Substitutions in a minibinder against a rhodanese domain-containing protein

The target was a rhodanese domain-containing protein from Neopterygii.

Target sequence: MASTDNVITYDELKALLQKSSSLVIDVRNKEEVEKGAIPGTIHIPVHTVEAELNLDPAAFQAKYGVRKPALDAPDLIFHCQMGRRGGDATTKARGLGFQNARNYAGGYKEWSEKEGK

Starting binder sequence: SRRVRREAERMMRMVQRMMQELVAEIERLKREGSRGARRRARMLSRMLEFLARILDFLMDLRAQHQ

Computed backbone of the complex, before any changes:
């Protein structure tokens, strides 16, 4: 069943970034993030997302400085440059039980264009 | 206030670094595996839990002063 209920828009992401309870994860590679990132995101490359979400909560918090999301966390968001890797990460997270994980499909490309203008 | 937010962020970085060091040491002790290493790992794990609560407090403090 194809659905867009696991995709969020720029305006939705901007609102979520104001909330301390949200967690937005940039799944791009290191070089992409070094060139610019959405403020307030943490960085977990797409190929390590499963392993990192399986860390014990204290180990996750030690590594990323934020609480590990609960499985039912309502505002767990992934994004990449243009949507594909973010979608992959969202699927992986849902497979681990993070049932509300969503993808900011516009990615850093859309974010940087809208913030720069 | 901006000063309180900045101090909370500085303290968060310090606490997070301490937690990272504890996680690494706990993992080393678990690999060693002796009875003494396991006892020390349990002691350090309690310290890690305490620091996690401190980090939570600092995160909440920062959020109140955005």
């Amino acid at each position: 069943m194809a659905s867009t209920d696991n995709v969020i828009t720029y305006d939705e992401l901007k609102a979520l970034l104001q909330k301390s309870s949200s967690l937005v994860i940039d799944v791009r590679n290191k070089e992409e993030v070094e060139k610019g990132a959405i403020p307030g995101t943490i960085h977990i490359p797409v190929h390590t997302v499963e392993a990192e979400l399986n860390l014990d909560p204290a180990a996750f918090q030690a590594k990323y400085g934020v609480r590990k999301p609960a499985l039912d966390a309502p505002d767990l968001i992934f994004h990449c440059q243009m949507g594909r890797r973010g979608g992959d990460a969202t699927t992986k997270a849902r497979g681990l039980g993070f049932q509300n994980a969503r993808n900011y499909a516009g990615g850093y490309k859309e974010w940087s264009e809208k913030e720069g203008k | 206030s901006r000063r309180v937010r900045r101090e909370a962020e500085r303290m968060m970085r310090m606490v997070q670094r301490m937690m990272q060091e504890l996680v690494a040491e706990i993992e080393r002790l678990k690999r060693e595996g002796s009875r003494g290493a396991r006892r020390r790992a349990r002691m350090l794990s309690r310290m890690l839990e305490f620091l996690a609560r401190i980090l939570d407090f600092l995160m909440d403090l920062r959020a109140q002063h955005q």

All structures and binding effects described here were predicted by computation, and none was measured.

1. Adding D56Y/D60E to the binder was predicted to make binding far weaker. In the starting design, both aspartates on helix 2 formed salt bridges with target R67, and D56 also hydrogen-bonded to target Q61. The mutant could not be placed reliably on the target. Tyrosine replaced a charge with a bulky ring and glutamate lengthened the other acid, so either could have disturbed the pairing with R67. The starting design remained the running best.

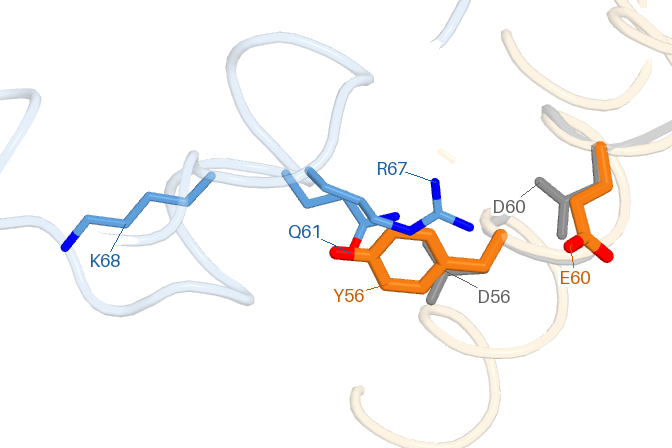
D56Y/D60E laid onto the earlier design's pose, with old side chains in gray, new ones in orange, and target Q61, R67 and K68 in blue. These views use one predicted model apiece and draw its polar contacts as dashes; a bond that most other predictions lack is treated as absent in the text.

2. The substitution modeled next was L55R, and it appeared to impair binding severely. L55 on helix 2 had rested against target Q61, whereas the arginine mutant had no dependable bound position. A long, charged side chain probably suited this close packing poorly, and leucine was retained.

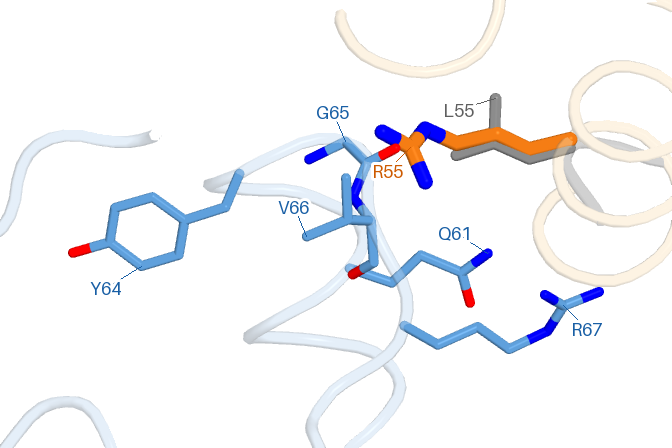
L55R laid onto the earlier design's pose, with target Q61 and Y64 to R67.

3. Predicted affinity for L48R/L55F was heavily compromised. The two helix 2 leucines had lain against target A58 and Q61, respectively, and no trustworthy complex emerged without them. A charge beside the alanine methyl group or a rigid ring beside the glutamine could have been responsible, but the effects were not separable. Neither substitution was kept.

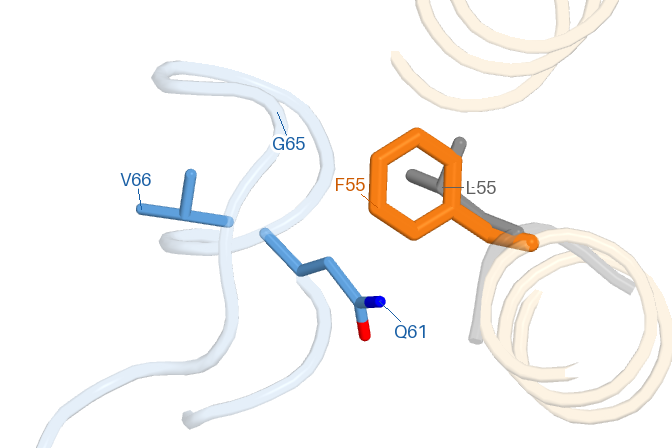
L55F laid onto the earlier design's pose, with target Q61, G65 and V66.

4. The computed result for M12Q was that binding deteriorated. M12 on helix 1 had only grazed target G65, while glutamine hydrogen-bonded to that residue's backbone. The added bond did not explain the decline, and the mutant was set aside.

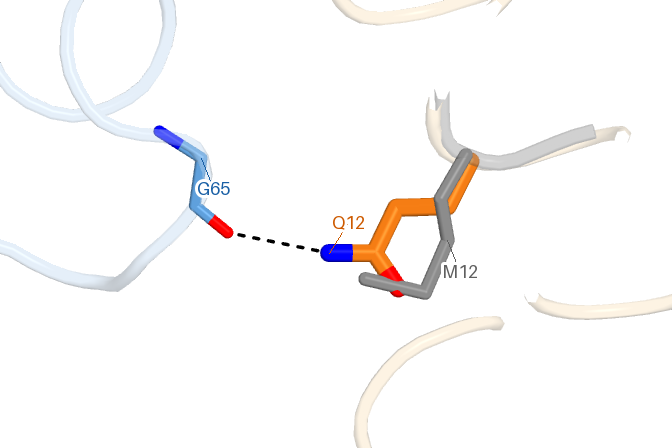
M12Q beside target G65.

5. In this binder, A52S/L55M boosted predicted binding. On helix 2, A52 had scarcely reached target Q61, and the serine hydroxyl now hydrogen-bonded to it. M55 preserved the leucine's contact with Q61 and also reached target G65 in this model. The new bond, the flexible methionine or both may have helped. This mutant became the running best.

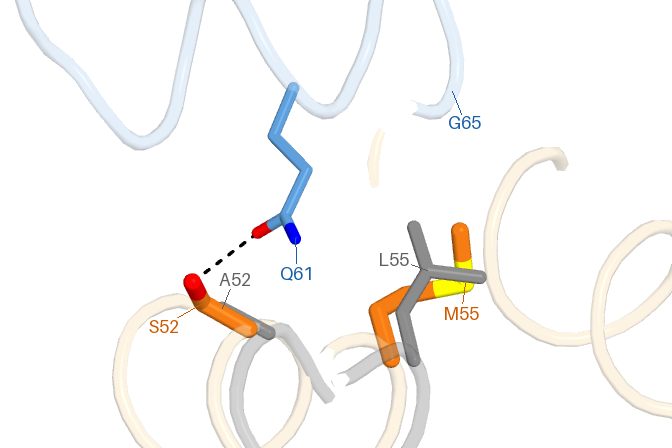
A52S/L55M with target Q61 and G65.

6. Adding D56Q to the running best was expected to weaken binding greatly. Binder D56 had hydrogen-bonded to target Q61 and held target R67 through a salt bridge, packing and a backbone hydrogen bond. With glutamine, the binder's placement became uncertain. The substitution both removed the charge and added a methylene group, so this mutant alone could not show which mattered. It was dropped.

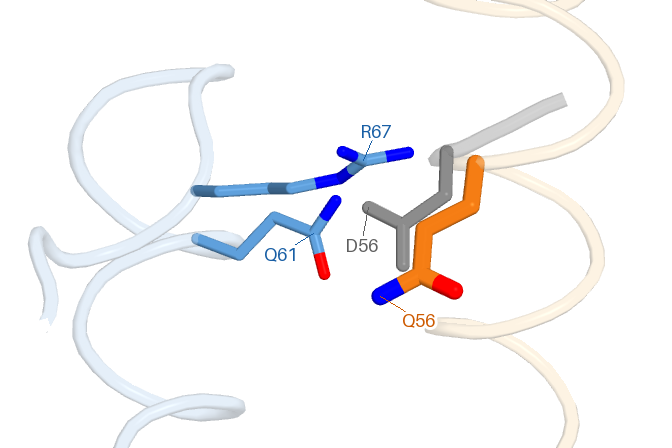
D56Q with target Q61 and R67.

7. When M19L was modeled, it appeared to impair binding sharply. M19 on helix 1 had fitted against target Q61 and A62, and the mutant yielded no reliable complex. Because leucine is also hydrophobic, the loss suggested a need for methionine's reach or unbranched shape. M19 stayed.

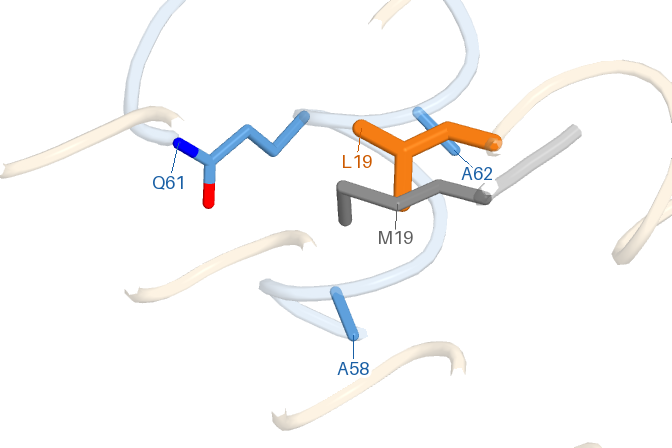
M19L with target A58, Q61 and A62.

8. Predicted affinity for D56N was improved. Asparagine gave up the salt bridge with target R67 but formed a hydrogen bond in its place. It retained the packing and backbone hydrogen bond with R67, as well as the bond to target Q61. Taken with D56Q, this suggested that side-chain length mattered more than charge here, since asparagine carries the same amide as glutamine at the length of aspartate. D56N joined the running best.

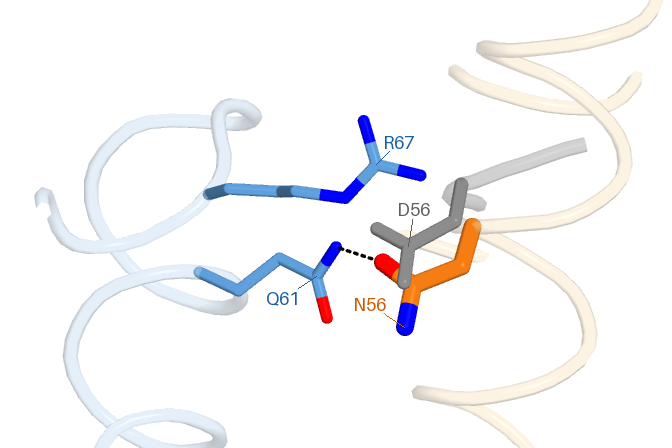
D56N with target Q61 and R67.

9. For M59I, the prediction was that binding improved. In the running best, M59 on helix 2 had leaned only on target R67, whereas isoleucine contacted target V66 as well. Methionine had reached V66 in the starting design, so the stiffer, branched side chain may have held that hydrophobic contact more consistently. M59I was carried forward with A52S/L55M/D56N.

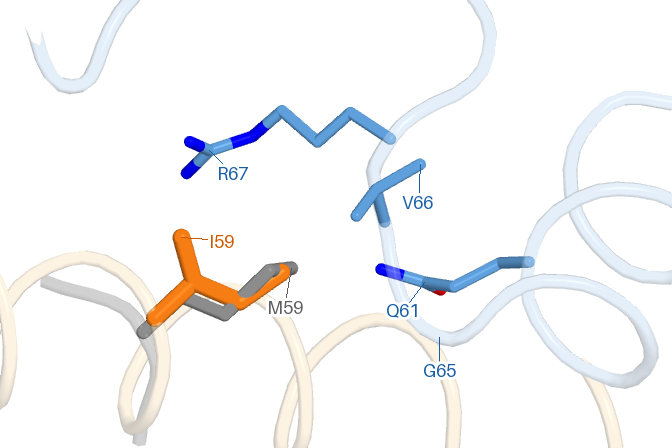
M59I with target Q61, G65, V66 and R67.

10. In this binder, Q66S did not appreciably alter predicted binding. Binder Q66, in the loop at the C-terminus, had brushed target Q18 and S20, and the shorter serine made no lasting contact. Those peripheral contacts evidently contributed little, and the running best was unchanged.

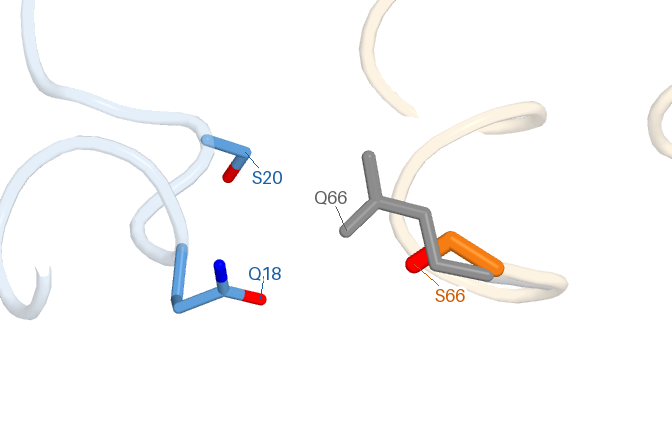
Binder Q66S with target Q18 and S20.

11. Introducing Q16A was predicted to make binding much weaker. Q16 on helix 1 had hydrogen-bonded to the backbone of target A62 and K63, near the end of a helix, and had lain against target G65. Alanine has no side-chain group able to make such bonds, which probably explained why the mutant lacked a well-defined bound position. Q16 was retained.

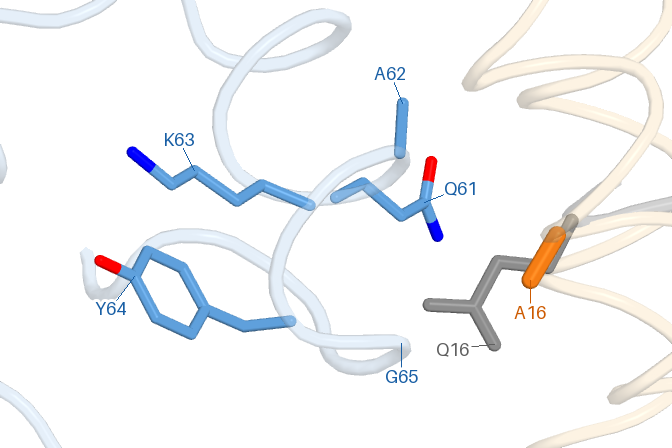
Q16A with target Q61 to G65.

12. The modeled substitution E49D appeared to leave binding essentially unaffected. E49 on helix 2 had made only glancing contact with target A58, and aspartate kept the charge without consistently reaching the target. The position seemed marginal to the interface, and the substitution was not adopted.

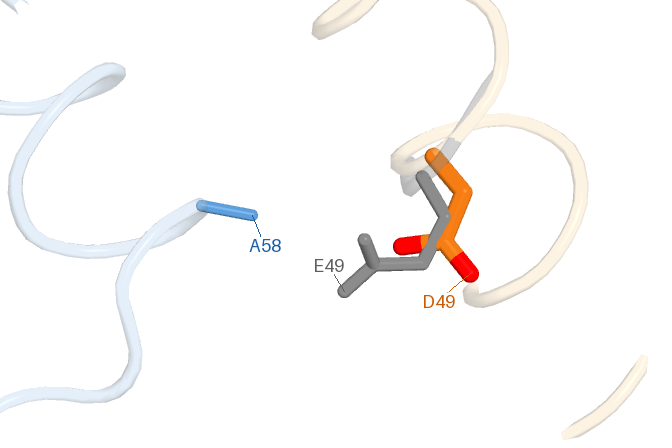
E49D beside target A58.

13. Computed affinity for M12S/Q16S was severely compromised. On helix 1, S12 lost the faint contact with target G65. S16 still bonded to the backbone of target A62, but no longer bonded to target K63 or rested on G65. A new hydrogen bond from binder R62 to the target G65 backbone did not compensate. Serine's short reach at position 16 was a plausible cause, in line with Q16A, although M12Q had shown that position 12 was also sensitive. Both substitutions were discarded.

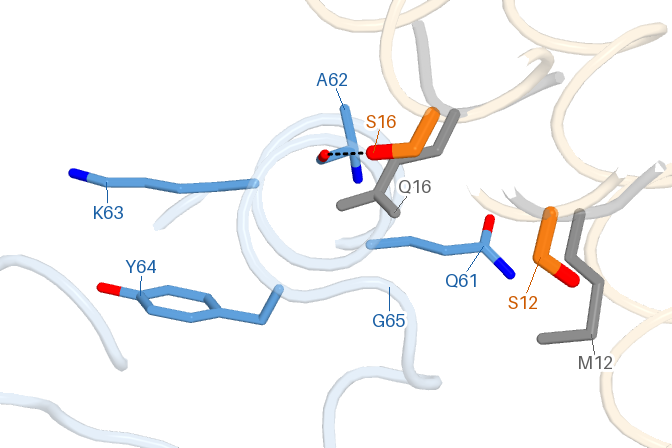
M12S/Q16S with target Q61 to G65.

14. The finding for Q66T was that predicted binding held about steady. Like serine, threonine lost the light contact between the binder's last residue and target Q18 and S20, again suggesting that it was dispensable. The running best kept its glutamine.

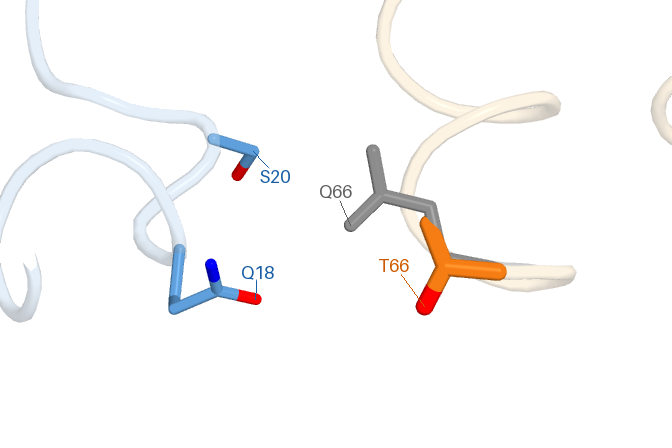
Binder Q66T with target Q18 and S20.

15. In this binder, R3Q made little difference to modeled binding. Neither residue at this position early in helix 1 had a persistent contact with the target, consistent with the charge being unimportant to the interface. The substitution was not carried forward.

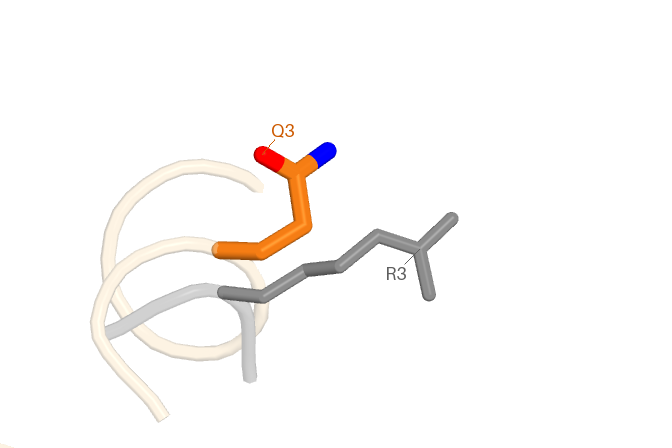
R3Q, with no target residue close enough to be drawn.

16. Adding Q16L/Q20Y was expected to make binding far weaker. Both helix 1 glutamines had hydrogen-bonded to the target backbone, Q16 at A62 and K63, and Q20 at A62. Leucine sat against target A62 and G65 without those bonds, and tyrosine only skimmed A62, where Q20 had also packed. Nonpolar or aromatic bulk apparently could not replace the amides, though the share of each substitution was unresolved. Neither was kept.

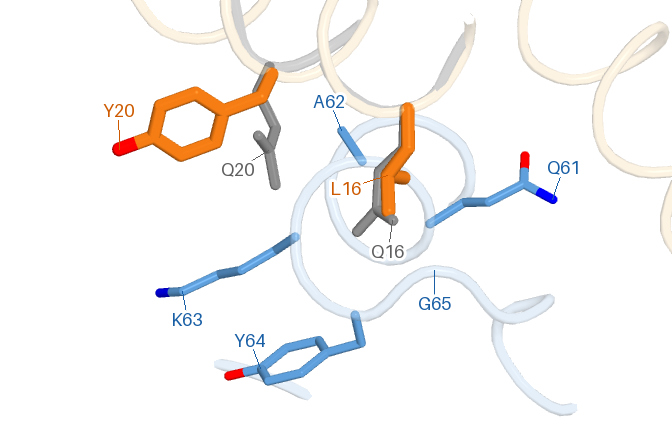
Q16L/Q20Y with target Q61 to G65.

17. As modeled, D60K appeared to impair binding greatly. D60 on helix 2 had formed a salt bridge with target R67, and no credible bound arrangement was found with lysine. Reversing the charge probably turned an attraction into a repulsion. D60 stayed.

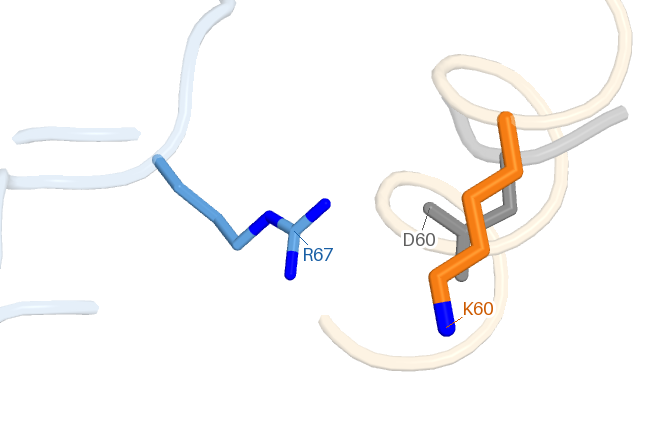
D60K beside target R67.

18. Predicted affinity for M55Q/I59Q was strongly compromised. On helix 2, Q55 still lay against target Q61, but Q59 exchanged isoleucine's packing with target V66 and R67 for slight contact with Q61 and R67. Elsewhere, binder Q16 traded its bond to the target K63 backbone for one to the Q61 backbone, binder S52 gained contact with target A58, and binder Q20 lost both its bond and its packing with target A62. Making the two hydrophobic positions polar thus seemed to shift the seating of both helices. The running best was unchanged.

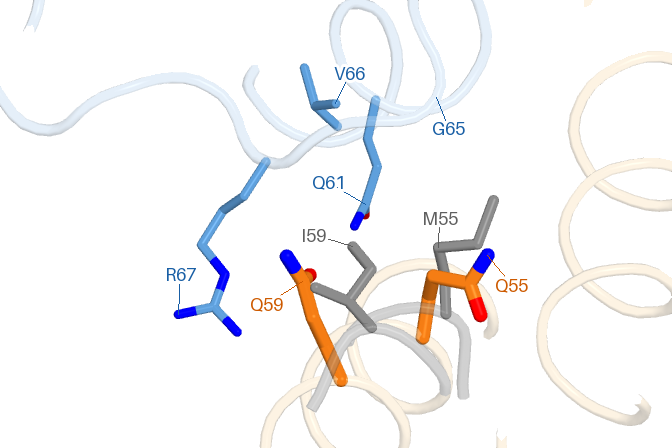
M55Q/I59Q with target Q61, G65, V66 and R67.

The best design overall carried A52S/L55M/D56N/M59I. It was predicted to bind far better than the starting design, and its interface was modeled with confidence.

Final binder sequence: SRRVRREAERMMRMVQRMMQELVAEIERLKREGSRGARRRARMLSRMLEFLSRIMNFLIDLRAQHQ

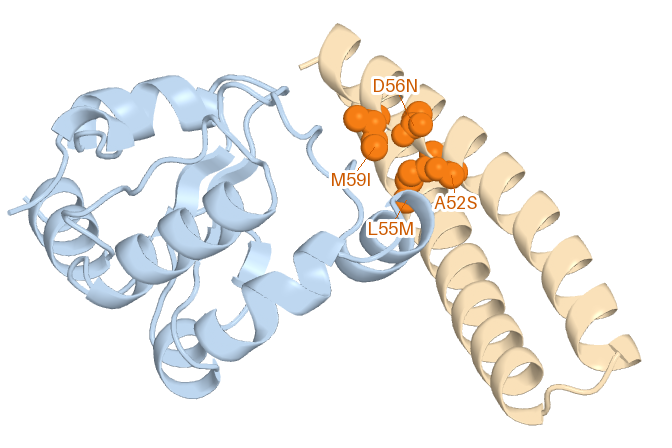
The whole final complex, with the target in pale blue, the binder in pale orange, and side chains that differ from the start as orange spheres.

The predictions favored a binder that gripped the end of a target helix and the following loop, from A58 to R67. On binder helix 1, they favored glutamines at 16 and 20 to bond with the target backbone, and methionine at 19 against target Q61 and A62. On helix 2, they favored hydrophobic side chains at 48, 55 and 59: leucine against target A58, methionine against Q61, and isoleucine against V66 and R67. The preferred polar residues were serine at 52 for target Q61, asparagine at 56 to link target Q61 and R67, and aspartate at 60 to pair with R67. The benefit of binder S52 and M55 was seen only as a pair.

The predictions disfavored glutamine at binder position 12 or 56, alanine at 16, leucine at 19, and positive charge at 55 or 60. They also disfavored replacing both amides at 16 and 20, or making 55 and 59 polar together. Positions 3, 49 and 66 tolerated the substitutions tried but offered no predicted gain.